Scientist: A lone tryptophan sits in the mostly helical site on our target, a cyclic nucleotide-binding domain-containing protein from Hyphomicrobiales.

The target sequence is: MDFRQLARGLGTVINYAAGDVVFREGDEPAHAYIVLTGRIEVSSRGKLIEEVSEGRAFGIVSLIDRKPRSATAKAIAPSEIALVDAKQFRFMVETTPNFIWYVLSEVVDRLRATNSAL

The starting minibinder, 72 residues long, is: DEEEEEEIERIYRAFIRILRILIRELRKPGGKLEEAIEEIAEIVREFAKGMSERGRRALEEILERLERLARQ

The two are predicted to dock like this:
Amino acid sequence: MDFRQLARGLGTVINYAAGDVVFREGDEPAHAYIVLTGRIEVSSRGKLIEEVSEGRAFGIVSLIDRKPRSATAKAIAPSEIALVDAKQFRFMVETTPNFIWYVLSEVVDRLRATNSAL
Amino acid sequence: DEEEEEEIERIYRAFIRILRILIRELRKPGGKLEEAIEEIAEIVREFAKGMSERGRRALEEILERLERLARQ
């Protein structure tokens, strides 16, 4: 939960307006993203996958497996986002147990949501 | 000091391997966390070899948390 402050200090903070696209399906991954304020919509092939609110992260999967983005991320409200590159992501993992547990839980939650899609 | 940094790096490498296994299951049609657990346990055992007690416990805690999530 408190990894927001770490990400703010380590990464690059960018402000997005509502409607701004953070990344598109097919883009090469460079960062993971932590929502400091605002709200992000993640969608793929016209289907809403998730809304990401403050305190949460997105864009982790492609950073780890180094495959093109499988979804488009768009701000649906004015949003302040911390961008962390692979080196900064590693630092967060190495120094912040809360981030480790958060990342594990997010991946598991996504797997279960995908497999139980209604 | 240097031994501690080496163990931190090994834990990070194990974590990334674990994440890649989880992501593979996420992308796989019909993938199951339970299927990934046994493979992850092998990763934990592999990376824990030669580690201090603290390093081994750190890796085992990751596995234990995933096992708990699998039971939910």

Colleague: Every structure and effect we discuss is a computed prediction, with no binding measurements behind it.

Scientist: In binder helix 1, Leu22 only grazes target Leu104. Is binding preserved, improved or reduced following Leu22→Ile?

Colleague: Improved, in the prediction, so this becomes the template, the best design so far and the base for further edits. Ile22 lightly touches target Leu104, Val108 and Leu111. Its branched shape may suit that hydrophobic stretch, though such faint contacts explain little.

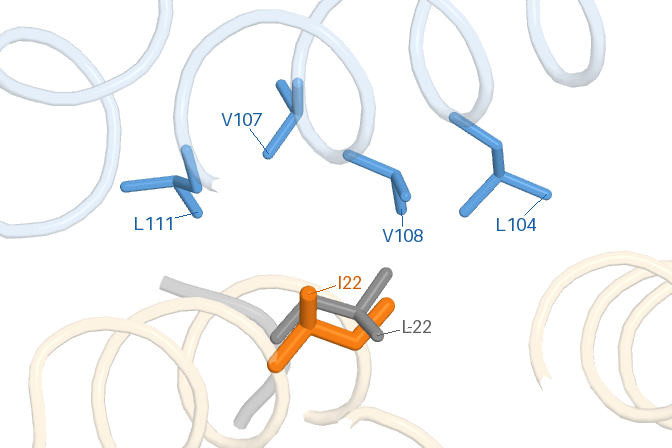
Leu22→Ile, with the old side chain gray, the new one orange, and target Leu104, Val107, Val108 and Leu111 blue. Here and below, any dashes link polar atoms that lie close in one sampled model; the text counts only contacts that most of the models share.

Scientist: Glu61, in binder helix 3, rests against that tryptophan, target Trp101. So if I introduce Glu61→Trp, does binding go down?

Colleague: No, predicted binding holds steady, and the template stays. The new ring also meets target Trp101, apparently without advantage.

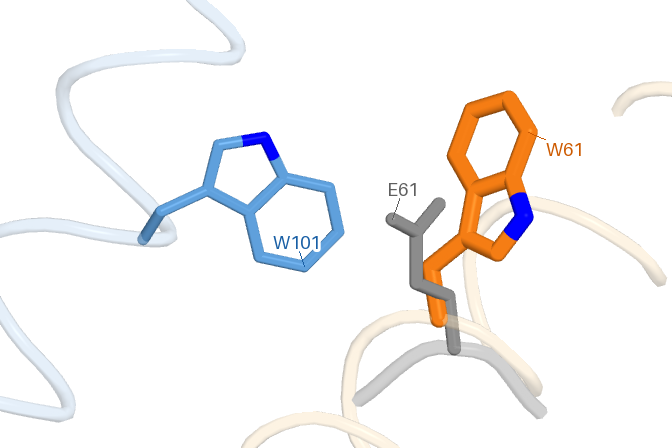
Glu61→Trp beside target Trp101.

Scientist: Tyr12, in binder helix 1, lies against target Arg90, Val93 and Glu94. What does Tyr12→Asp do to complex formation?

Colleague: It is predicted to be disfavoured, so tyrosine stays. Asp12 forms a salt bridge with target Arg90, but binder Glu9 loses its own. Removing the ring and putting negative charge beside target Glu94 probably both hurt.

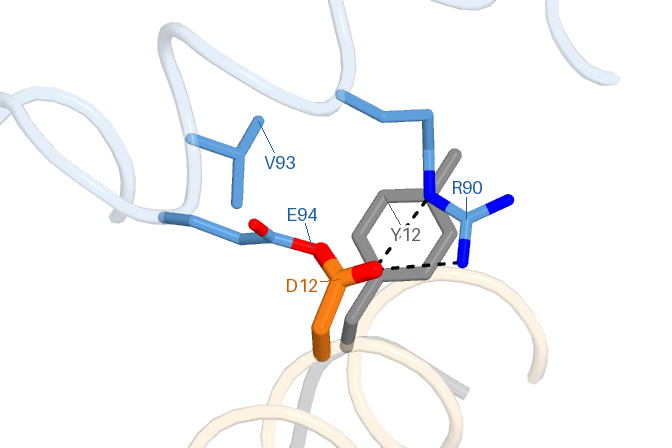
Tyr12→Asp with target Arg90, Val93 and Glu94.

Scientist: Binder Phe15 nestles among target Val93, Ile100, Val103 and Leu104. Would Phe15→Tyr be expected to raise or lower binding?

Colleague: Neither; predicted binding is unchanged, and the edit is set aside. Tyr15 keeps only target Val93 and Ile100, but binder Leu19 and Ile23 gain target Leu104 and Val107 respectively, perhaps compensating.

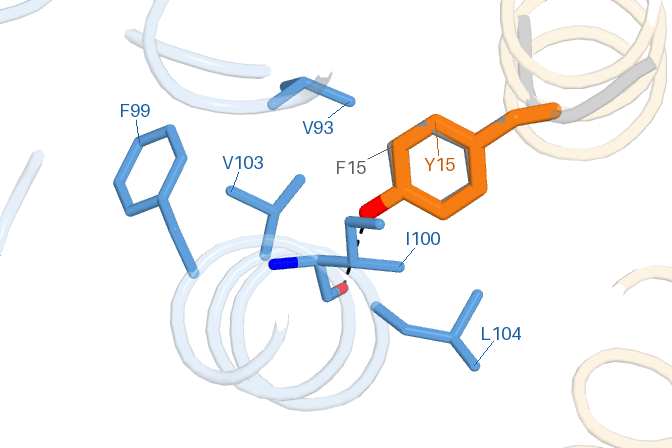
Phe15→Tyr among target Val93, Ile100, Val103 and Leu104.

Scientist: Leu69, in binder helix 3, makes a backbone hydrogen bond to target Arg112. Is binding preserved, improved or reduced following Leu69→Ala?

Colleague: Preserved, as modelled. The bond survives, plausibly because it doesn't need the leucine side chain. The template keeps Leu69.

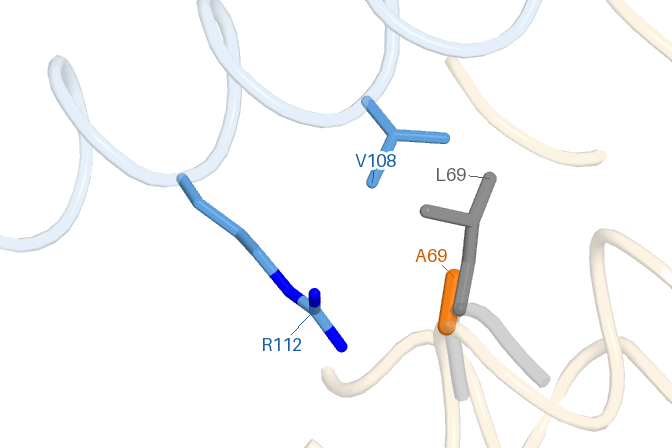
Leu69→Ala with target Val108 and Arg112.

Scientist: In binder helix 1, Glu9 pairs with target Arg90, and Ile11 has no steady partner. Binder Leu26 contacts target Val108 and Leu111, with a backbone hydrogen bond to Asn115. If I introduce Glu9→Gln, Ile11→Arg and Leu26→Arg, does binding go down?

Colleague: Yes, predicted binding drops sharply, and none is kept. No reliable pose emerges to explain it. A charge against hydrophobic residues or a lost salt bridge could be responsible, but this trial cannot separate the edits.

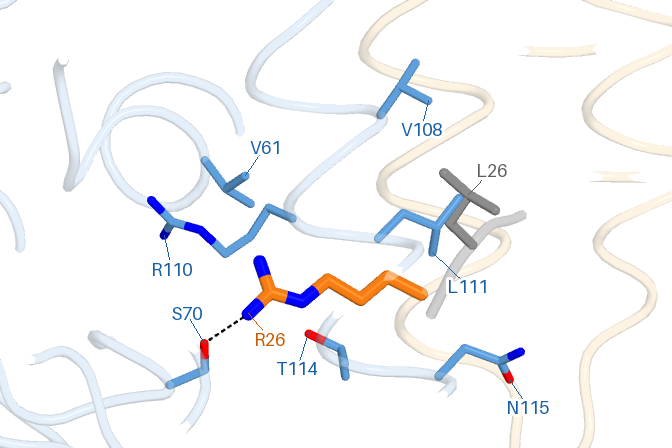
Leu26→Arg with target Val108, Leu111 and Asn115.

Scientist: Binder Ile23 fits against target Val61, Ile64, Asp65 and Leu111. Predict the effect of Ile23→Tyr on complex formation.

Colleague: It is predicted to be strongly disfavoured, so isoleucine stays. Tyr23 retains only target Val61 and Leu111, while binder Leu19 trades target Ile64 and Val103 for Leu104. This spot seems sensitive to shape, with a misfit disturbing the neighbours.

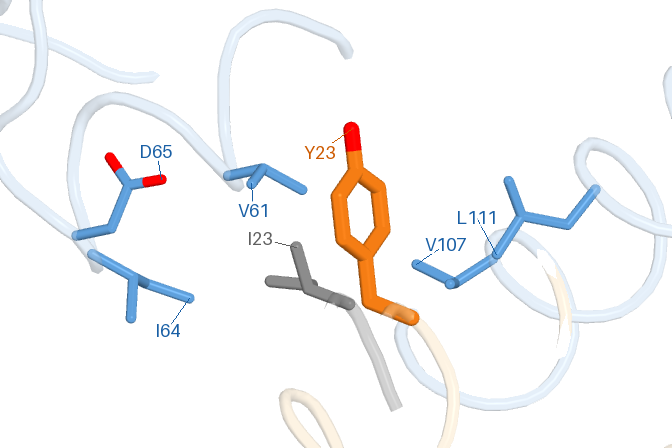
Ile23→Tyr with target Val61, Ile64, Asp65 and Leu111.

Scientist: Back at binder Tyr12, against target Arg90, Val93 and Glu94, would Tyr12→His raise or lower binding?

Colleague: Neither, by the prediction, so the template stands. His12 keeps the same partners, suggesting that a smaller ring can serve.

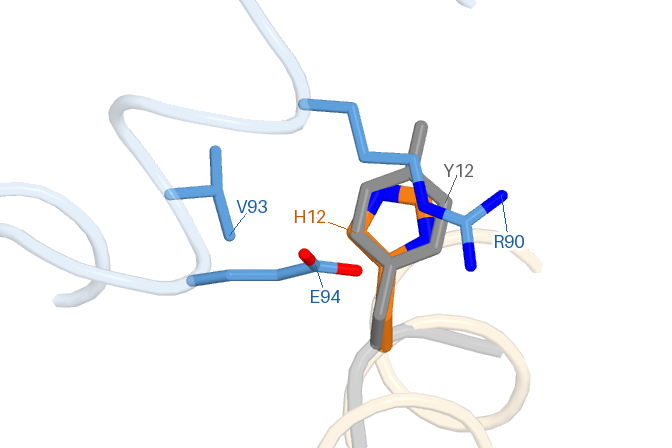
Tyr12→His with target Arg90, Val93 and Glu94.

Scientist: Binder Arg20 hydrogen-bonds to the backbone of target Ile64. Binder Ile23 occupies the patch around target Val61, and binder Leu69 bonds to target Arg112. Is binding preserved, improved or reduced following Arg20→Met, Ile23→Leu and Leu69→Ala?

Colleague: Greatly reduced, in the model, and all are discarded. Met20 touches target Ile64 without the hydrogen bond, Leu23 meets just target Val61 and Val107, and Ala69 keeps its bond. Since Leu69→Ala alone is neutral, suspicion falls on the other two edits.

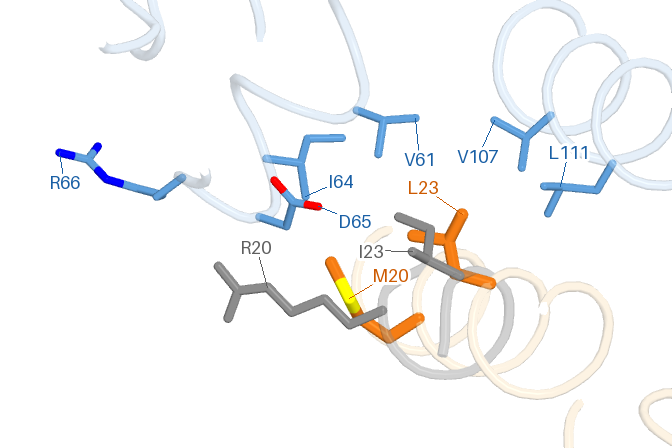
Ile23→Leu and Arg20→Met with target Val61, Ile64, Asp65 and Val107.

Scientist: Binder Tyr12 covers target Arg90, Val93 and Glu94. Binder Glu61 and Ile62 share target Trp101, with Ile62 also reaching target Ile100. If I introduce Tyr12→Trp, Glu61→Ile and Ile62→Tyr, does binding go down?

Colleague: Yes, it is predicted to drop, so the template stays. Trp12 exchanges target Glu94 for Phe89, Ile61 has no steady contact, and Tyr62 gains target Leu104 as binder Leu66 loses it. The larger rings may disturb the fit, but no single edit can be blamed.

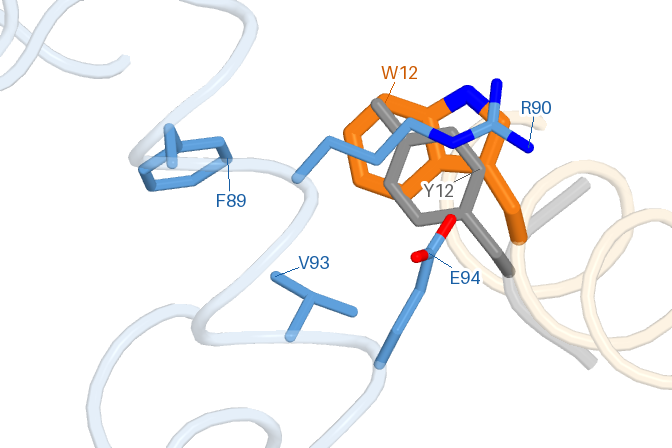
Tyr12→Trp with target Phe89, Arg90, Val93 and Glu94.

Scientist: Leu66, in binder helix 3, leans on target Leu104. How does Leu66→Gln affect complex formation?

Colleague: It is predicted to be heavily disfavoured, and leucine stays. The binder has no dependable placement, so the new contacts are unknown. A polar amide probably suits this hydrophobic spot poorly, and it might also unsettle the binder's own core.

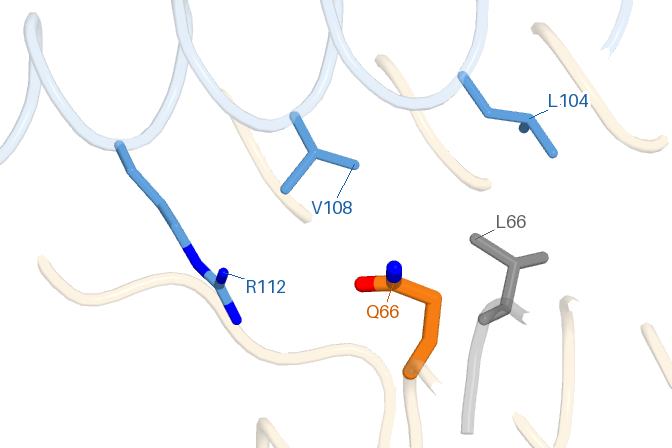
Leu66→Gln laid onto the earlier design's pose, with target Leu104, Val108 and Arg112.

Scientist: Binder Arg20 bonds to target Ile64, binder Leu26 meets target Val108, Leu111 and Asn115, and binder Arg27 forms a salt bridge with target Asp65, near Lys67. Would Arg20→Trp, Leu26→Ile and Arg27→His together raise or lower binding?

Colleague: Lower it substantially, the prediction says, so none carries forward. Trp20 lies against target Ile64 and Asp65, Ile26 against target Arg110 and Leu111, and His27 only brushes target Asp65. The lost salt bridge is a plausible cause, though so is tryptophan's bulk.

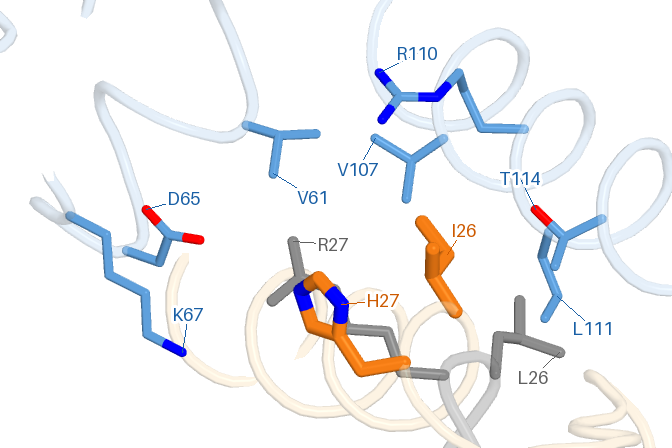
Leu26→Ile and Arg27→His with target Asp65, Lys67, Arg110 and Leu111.

Scientist: Tyr12→Phe removes the hydroxyl from the ring facing target Arg90, Val93 and Glu94. Is binding preserved, improved or reduced?

Colleague: Preserved, as computed, and the template keeps tyrosine. Phe12 has the same partners. Taken with histidine, this suggests the flat ring matters more than the hydroxyl.

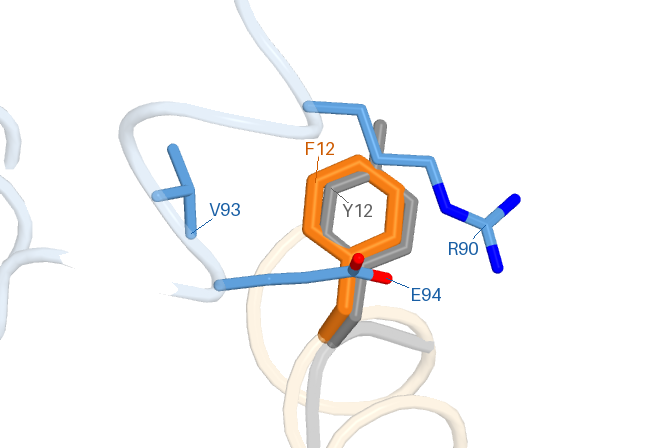
Tyr12→Phe with target Arg90, Val93 and Glu94.

Scientist: Lys28, in a binder loop, just skims target Asn115. If I introduce Lys28→His, does binding go down?

Colleague: No, it is expected to hold steady, and lysine stays. His28 makes the same faint contact, so the position seems peripheral.

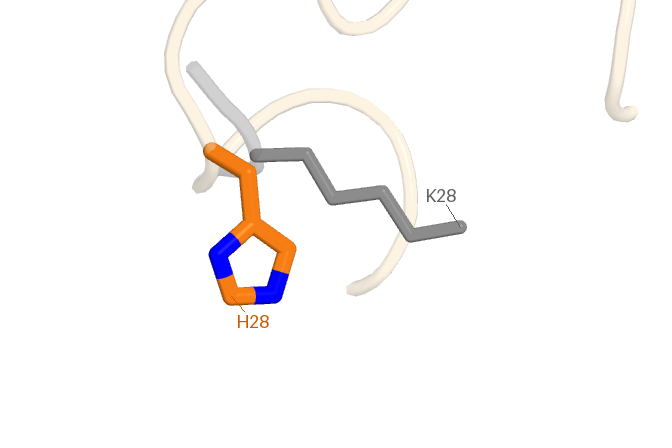
Lys28→His, with no target residue close enough to draw.

Scientist: Binder Tyr12 faces target Arg90, Val93 and Glu94, while binder Glu61 and Arg65 rest on target Trp101. Predict the outcome of Tyr12→Ile, Glu61→Asp and Arg65→Leu.

Colleague: Complex formation is predicted to be strongly disfavoured, and the template is unchanged. There is no trustworthy pose to inspect. Losing the ring or shortening the side chains around target Trp101 could each contribute.

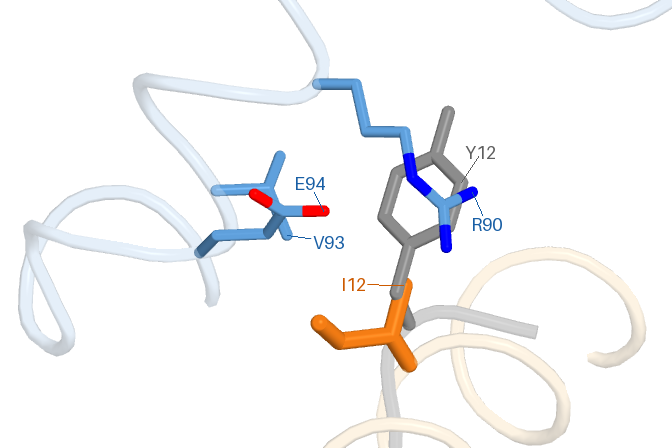
Tyr12→Ile with target Arg90, Val93 and Glu94.

Scientist: Binder Arg20 bonds to the backbone of target Ile64, and binder Leu26 meets target Val108, Leu111 and Asn115. Ala58, in binder helix 3, hardly reaches target Trp101. Would Arg20→Leu, Leu26→Ile and Ala58→Phe raise or lower binding?

Colleague: Raise it, according to the prediction, and all three enter the template. Leu20 rests on target Ile64 and Asp65, Ile26 on target Arg110 and Leu111, and Phe58 across target Pro97, Ile100 and Trp101. Binder Ile16, Ile22 and Glu25 also gain packing. Broader nonpolar contact may explain the gain, but no edit is isolated, and Leu26→Ile also appears in a combination that fares much worse.

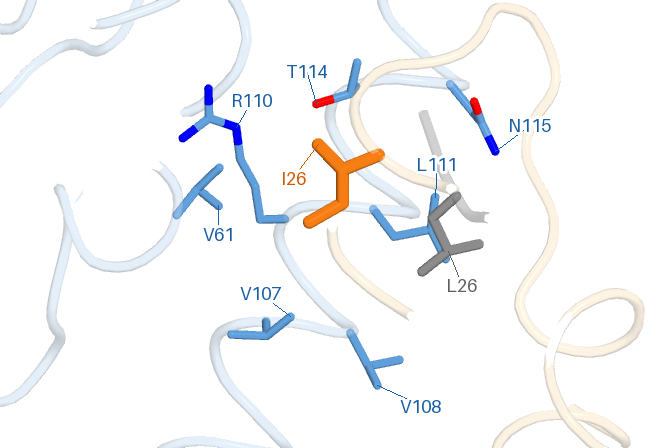
Leu26→Ile with target Val108, Arg110, Leu111 and Asn115.

Scientist: In the binder loop, Gly31 makes a backbone hydrogen bond to target Asn115, and Lys32 grazes target Leu111. Ala48, in binder helix 2, has no steady target contact. Is binding preserved, improved or reduced following Gly31→Leu, Lys32→Pro and Ala48→Gly?

Colleague: Reduced, in the model, so they are dropped. None of the new residues holds a target contact, and the hydrogen bond disappears. Leucine and proline may restrict the loop, while glycine may loosen the helix; their shares are unknown.

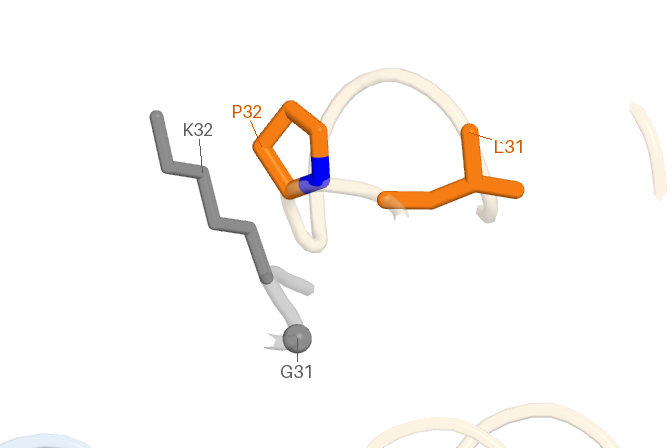
Gly31→Leu and Lys32→Pro, with the old binder laid onto the new pose and no target residue close enough to draw.

Scientist: Which design comes out best overall?

Colleague: The one carrying Leu22→Ile, Arg20→Leu, Leu26→Ile and Ala58→Phe. It is predicted to bind far better than the start, with a confidently modelled interface.

Its sequence is: DEEEEEEIERIYRAFIRILLIIIREIRKPGGKLEEAIEEIAEIVREFAKGMSERGRRFLEEILERLERLARQ

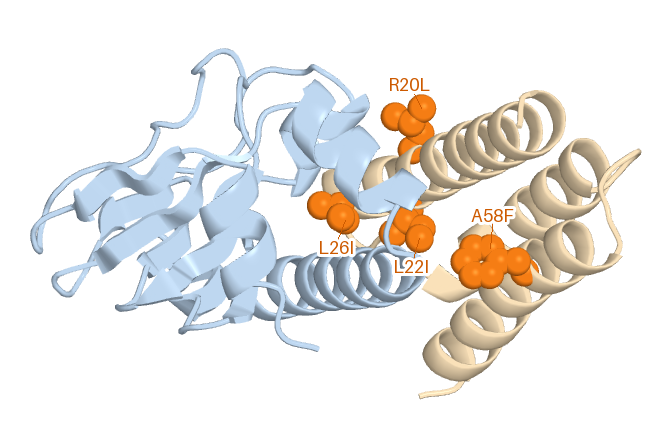
The final complex, with the target pale blue, the binder pale orange and side chains that differ from the start as orange spheres.

Scientist: So what does this target want from a binder?

Colleague: The predictions favour a broad, closely fitted hydrophobic face. On binder helix 1, Phe15, Leu19, Leu20, Ile22, Ile23 and Ile26 cover target Val61, Ile64 and the helical surface from Ile100 to Leu111. On binder helix 3, Phe58 and Ile62 meet target Trp101, and Leu66 meets target Leu104. Binder position 12 suits a modest ring: tyrosine, phenylalanine or histidine.

Around that face, the favoured design keeps salt bridges from binder Glu9 to target Arg90 and from binder Arg27 to target Asp65, plus backbone hydrogen bonds to target Asn115 and Arg112.

The clearest things to avoid on the binder are aspartate at 12, tyrosine at 23 and glutamine at 66. Less certainly, because those edits come in groups, the predictions also favour keeping charge out of position 26, retaining Arg27 and leaving the loop at Gly31 intact.